# Fitting a nanobody around P89 of a carboxymuconolactone decarboxylase-like protein

P89 sits near the start of a helix in our target, a bacterial carboxymuconolactone decarboxylase-like domain-containing protein. Its ring offers a small nonpolar surface, close to L83, W115 and F121, with the polar T88 and Q90 on either side.

Target sequence: MSTQQEKDLLNKTAQNRGYTLEMHRIMAIADIEWAQKYNAFIEATYTGQRTLDRKTKELLQIVVEAALRADKEQIQAHVRVALQEGATPQEILEALQAVIAPMGALAFRRGLQAWAAETGFEIPEE

Starting nanobody: EVQLVESGGGLVQPGGSLRLSCTASGMKGPFNYMGWYRQAPGNQRELAATITSKGRINYADSVKGRFTISRDKNTVYLQMNSLKPEDTAVYYCHLWALDSKKRLADYWGQGTQVTVSS

Co-folded model of the target and the binder:
Amino acid sequence: MSTQQEKDLLNKTAQNRGYTLEMHRIMAIADIEWAQKYNAFIEATYTGQRTLDRKTKELLQIVVEAALRADKEQIQAHVRVALQEGATPQEILEALQAVIAPMGALAFRRGLQAWAAETGFEIPEE
Amino acid sequence: EVQLVESGGGLVQPGGSLRLSCTASGMKGPFNYMGWYRQAPGNQRELAATITSKGRINYADSVKGRFTISRDKNTVYLQMNSLKPEDTAVYYCHLWALDSKKRLADYWGQGTQVTVSS
């Protein structure tokens, strides 16, 4: 059973990010003090209020993770949060399109698949 | 041309209810993604509720359990219950769909004021 500190950290992580990843669960158990410092850093740069709004930071996350070939489900988590933060499906598509030249078509395809899954876009049947 | 017809806003006391509707026309085929975004003065536009063509629904955390989005063909409804002063905003119908030239784009309604105050 996780300690109360681990549960509290994971609950705050989910609340602040809108999702959790396996690495968050692992680090909360394996090294809670490090995980707490990491979350403080994430709050200072990503989830906390700054000049750049959360919607824009999620668009950056989507394109970077597409370029890094992250798993579809991880990119989908960021698409979901971007939509919750007020991005439209079109804005997310255009973010991926804006960077296809430097990141390449294979990375774009990975982002596009995650985008289609979360937005419900389907190729029309003939 | 794509058109959105919104109705249903107004002034209501805290704890009250309102129902918004939005009907889309002029698209090439059914909508892909439709719903409601809202904007209070001085704030950025934020999601309230959306629904995809496959029926997947997404709510802002701040409205879960109080708002219910539903659809009937190209009309979406937002049932807003247990309204709070912080729900005060202009609510914009949003449609993401193909136009008559088969171009995929965002379309926005004129906005409907919802005011929750004593």

Residues are numbered sequentially along each chain, without an antibody numbering scheme. All structures and outcomes here were computed, not measured. Each step applied substitutions to the incumbent, the best binder up to that point, and was judged against it.

## Step 1: R56K, Y59S and H94K

If R56K and Y59S in CDR2 and H94K in CDR3 were made, binding would probably be compromised. Lysine at 56 kept the salt bridge to target E118 but lost arginine's hydrogen bond to the A117 backbone. Positions 59 and 94 kept similar contacts. Elsewhere, binder N32 gained a hydrogen bond and Q44 lost one, leaving no single culprit.

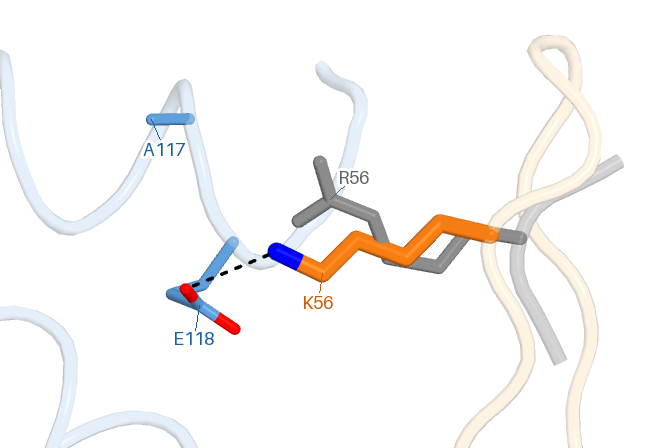
R56K beside target A117 and E118, with the old side chain gray, the new one orange and target residues blue. In every panel, a dashed line is a polar contact in that particular model; a bond that most other predictions lack is treated as absent in the text.

## Step 2: L104W, A105I and D106K

With L104W, A105I and D106K in CDR3, the binder was predicted to hold the target far less firmly. No reliable pose emerged. Previously, L104 had leaned on target F121, A105 had grazed Q90, and D106 had hydrogen-bonded to T88. Added bulk or the charge reversal could have been responsible.

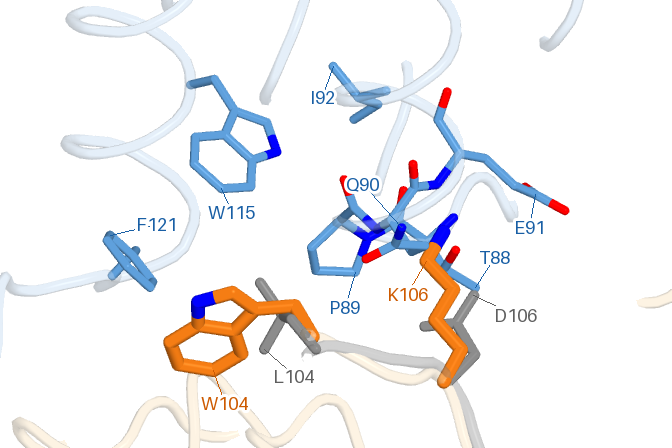
D106K and L104W laid onto the earlier pose, near target T88, Q90 and F121.

## Step 3: Y33L, L104Y and D106E

Following Y33L in CDR1 and L104Y and D106E in CDR3, predicted binding was weaker. Tyrosine at 33 had covered target L83 and P89, whereas leucine only brushed P89 and T119. Y104 added a hydrogen bond to the target's E122 backbone, and E106 preserved aspartate's contacts. Thinner packing may have contributed, as may the loss of binder W96's hydrogen bond to target Q90.

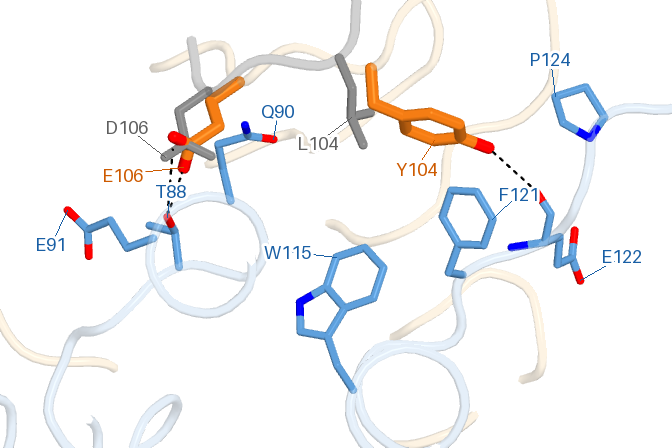
D106E and L104Y with target T88, Q90, F121 and E122.

## Step 4: I57L, N58Q, W96F and A105G

Taking on I57L and N58Q in CDR2 and W96F and A105G in CDR3 was expected to enhance engagement. The longer Q58 reached the backbone of target R80 with a hydrogen bond. F96 stayed against target P89, Q90 and W115, while giving up tryptophan's hydrogen bond and its contacts with T119 and F121. Positions 57 and 105 remained peripheral. The credit could not be divided, and all four substitutions entered the incumbent.

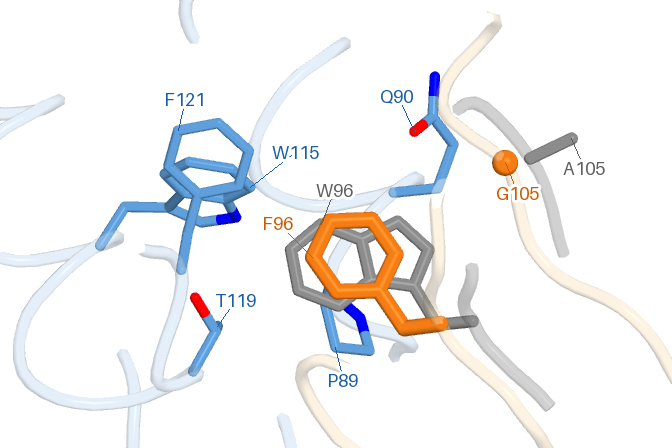
W96F and A105G with target P89, Q90, W115, T119 and F121.

## Step 5: Y33M

Making Y33M alone in CDR1 would probably improve binding. Methionine kept contact with target P89 and T119 but let go of L83, while binder F96 picked up T119 in place of Q90. A flexible, unbranched side chain may fit more easily beside F96, though the contacts alone did not explain the gain. M33 was carried forward.

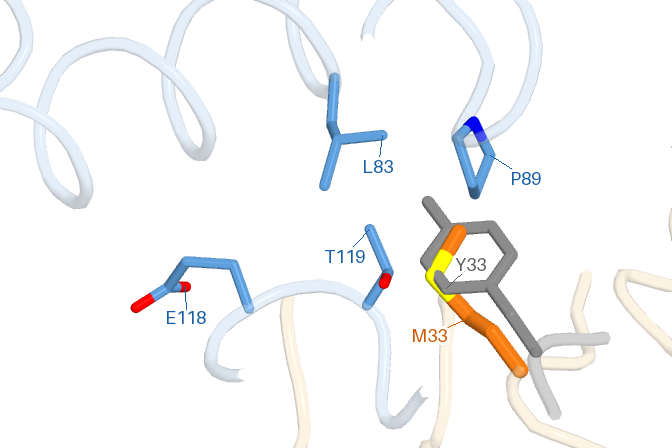
Y33M among target L83, P89, E118 and T119.

## Step 6: N32F

With N32F in CDR1, the modelled hold on the target was far weaker. Asparagine had nestled against target G120 and F121 and hydrogen-bonded to the E122 backbone. The variant could not be placed confidently. Phenylalanine is larger and cannot make that bond, so this spot probably suits a compact polar group.

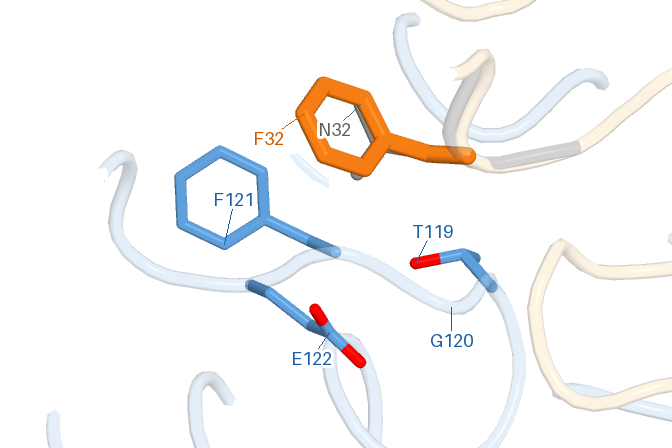
N32F laid onto the earlier pose, beside target T119, G120, F121 and E122.

## Step 7: T52Q, L98Q and D106L

After T52Q in CDR2 and L98Q and D106L in CDR3, the binder was predicted to bind far more weakly. No dependable complex was found. T52 had rested against target G120 and L98 against P124. Making position 98 polar may have spoiled a nonpolar contact, while leucine at 106 could not supply the hydrogen bond to target T88.

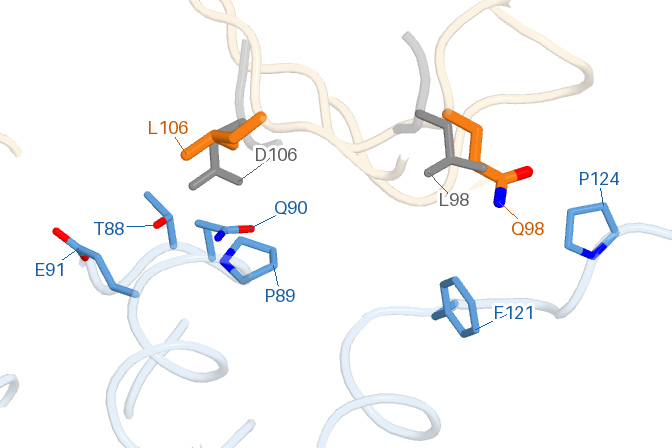
D106L and L98Q with target T88, Q90, F121 and P124.

## Step 8: K102R

If the binder took on K102R in CDR3, its engagement would likely be preserved. Lysine had no stable partner, and arginine only skimmed target P124 and E126. Keeping the same charge at the interface's edge apparently mattered little, and the incumbent retained K102.

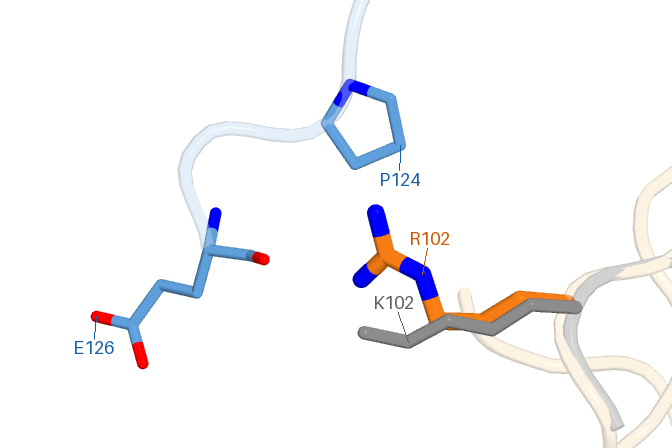
K102R near target P124 and E126.

## Step 9: N32E, S53L, R56E and D106Q

Introducing N32E in CDR1, S53L and R56E in CDR2, and D106Q in CDR3 would probably compromise binding severely. The resulting pose was too uncertain to read. R56 had paired with target E118, and N32 and S53 lay near E122. New glutamates would plausibly be repelled there, although the bulkier L53 or the uncharged Q106 could also have hurt.

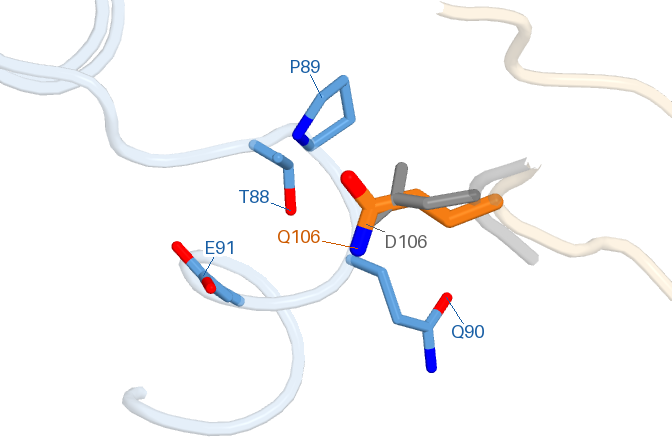
D106Q laid onto the earlier pose, beside target T88, P89, Q90 and E91.

## Step 10: N32F, K54D, R56E and F96L

With N32F in CDR1, K54D and R56E in CDR2, and F96L in CDR3, the computed grip was far looser. There was no trustworthy pose. Binder K54 and R56 had formed salt bridges with target E122 and E118, which acids cannot do, and leucine removed the ring facing P89 and W115. N32F had been very damaging alone, however, so the cost of the others remained unknown.

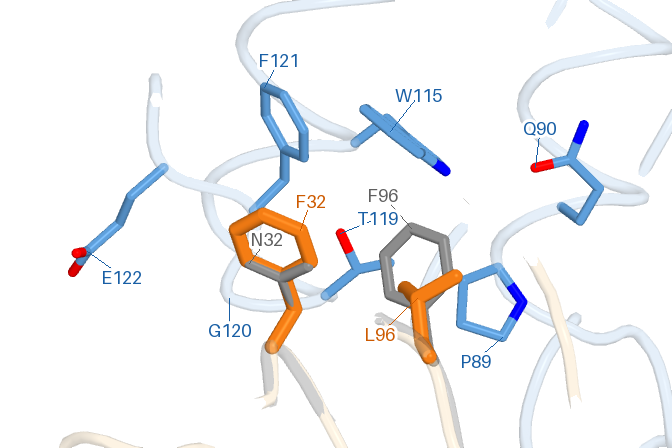
F96L and N32F laid onto the earlier pose, near target P89, W115, G120 and E122.

## Step 11: T52N, S53H and D106Y

Following T52N and S53H in CDR2 and D106Y in CDR3, predicted binding fell sharply. The variant lacked a credible placement. T52 and S53 had offered small side chains to the target's loop at G120, and D106 had fitted against T88 and Q90. The new rings may have crowded either patch.

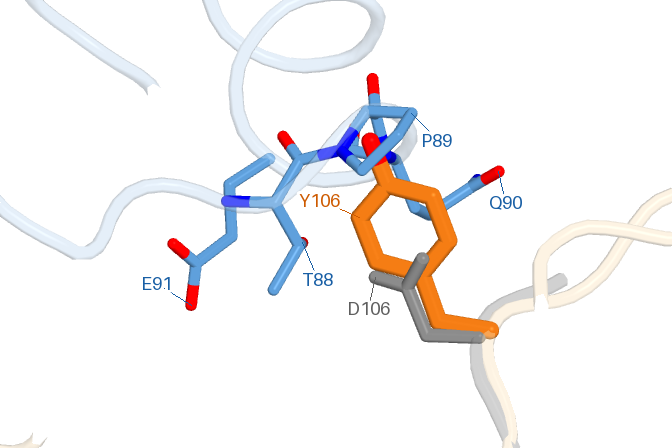
D106Y laid onto the earlier pose, beside target T88, P89, Q90 and E91.

## Step 12: L104Y

Adopting L104Y alone in CDR3 would likely impair engagement. Leucine had touched both W115 and F121 of the target. Tyrosine kept F121 and hydrogen-bonded to the E122 backbone, but lost W115. An exposed hydrogen bond competes with water, and this one apparently did not repay the lost nonpolar packing.

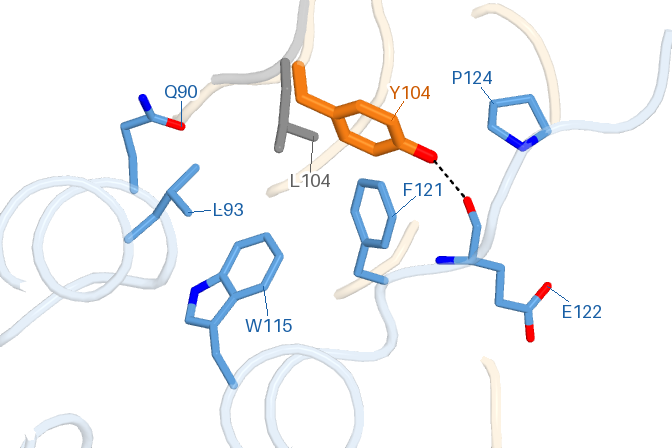
L104Y with target W115, F121 and E122.

## Step 13: T52I, Y59D and L104Y

Were T52I and Y59D in CDR2 combined with L104Y in CDR3, binding would probably suffer greatly. No convincing pose remained. L104Y alone had cost less, which suggested further harm from the other substitutions. Isoleucine may have crowded target G120, or aspartate may have disturbed the hydrogen bond from the binder's backbone at 59 to target Q84.

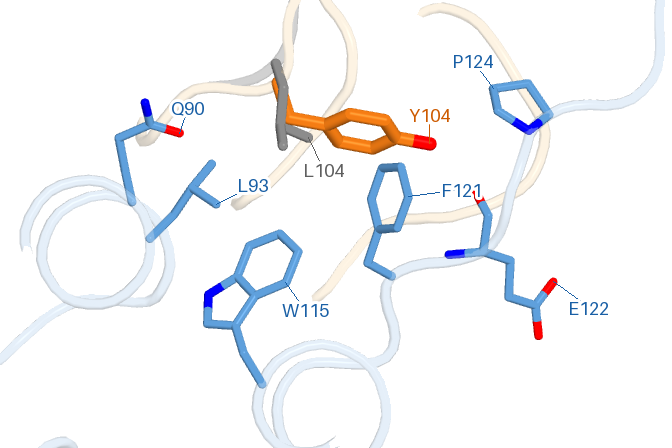
L104Y laid onto the earlier pose, near target W115, F121 and E122.

## Step 14: S53N, Q58N and K101S

With S53N and Q58N in CDR2 and K101S in CDR3, the binder was predicted to hold the target more firmly. N58 kept glutamine's hydrogen bond to the target's R80 backbone and added one to Q84. Binder L57 also bonded to R80 through its backbone, and M33 reached target L83. Neither N53 nor S101 made lasting contact.

The same asparagine at 58 had only grazed the target in the starting design, so its fit probably depended on its surroundings. All three substitutions joined the incumbent, with their separate effects unresolved.

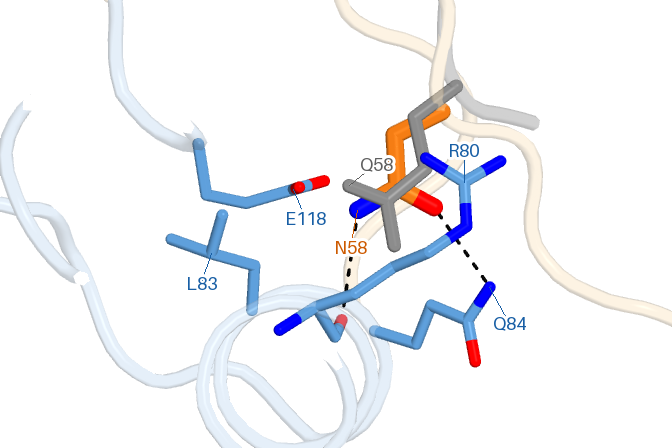
Q58N with target R80, L83, Q84 and E118.

## Step 15: M33F, R56N and F96V

After M33F in CDR1, R56N in CDR2 and F96V in CDR3, modelled binding was far weaker. F33 retained methionine's partners, but N56 lost the salt bridge to target E118. The small V96 reached only P89, abandoning W115, T119 and F121. Hydrogen bonds from binder R45, L47 and L57 vanished too, suggesting a broadly loosened interface.

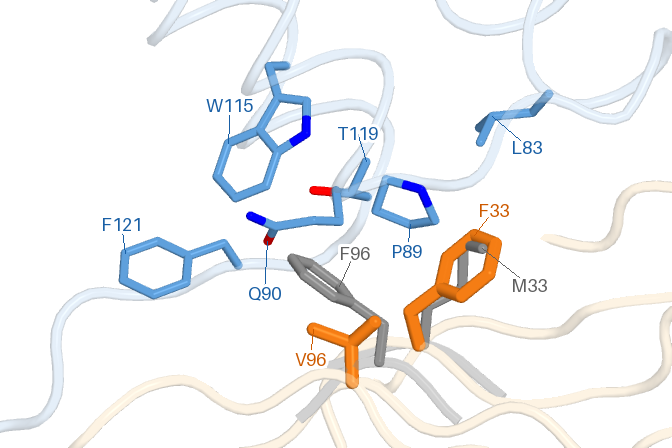
M33F and F96V among target L83, P89, W115, T119 and F121.

## The final design

The best design came from step 14 and carried Y33M, S53N, I57L, W96F, K101S and A105G, with position 58 back at asparagine. It had a confidently modelled interface and was predicted to bind far better than the start.

Final nanobody: EVQLVESGGGLVQPGGSLRLSCTASGMKGPFNMMGWYRQAPGNQRELAATITNKGRLNYADSVKGRFTISRDKNTVYLQMNSLKPEDTAVYYCHLFALDSSKRLGDYWGQGTQVTVSS

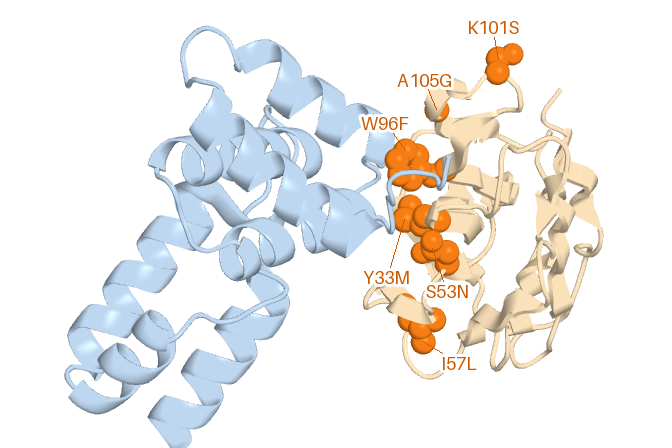
The final complex, with the target pale blue, the binder pale orange and side chains that differ from the start as orange spheres.

## What this target wants

The predictions favor a well-fitted nonpolar center: methionine at binder position 33, phenylalanine at 96 and leucine at 104, together covering target L83, P89, W115, T119 and F121.

Around it, they favor compact polar side chains, with binder N32 at the target's E122 backbone, T52 beside G120, N58 at R80 and Q84, and D106 at T88 and Q90. Binder K54 and R56 supply positive charge for target E122 and E118. The framework contributes too, with Y37 and R45 bonding to the target's G86–A87 backbone and R45 pairing with E91.

The clearest substitutions to avoid are N32F and L104Y, each predicted to weaken binding alone. Acids at 54 or 56, smaller aliphatic residues at 96, and replacements for T52 or D106 also looked unfavorable, but were only tried alongside other changes.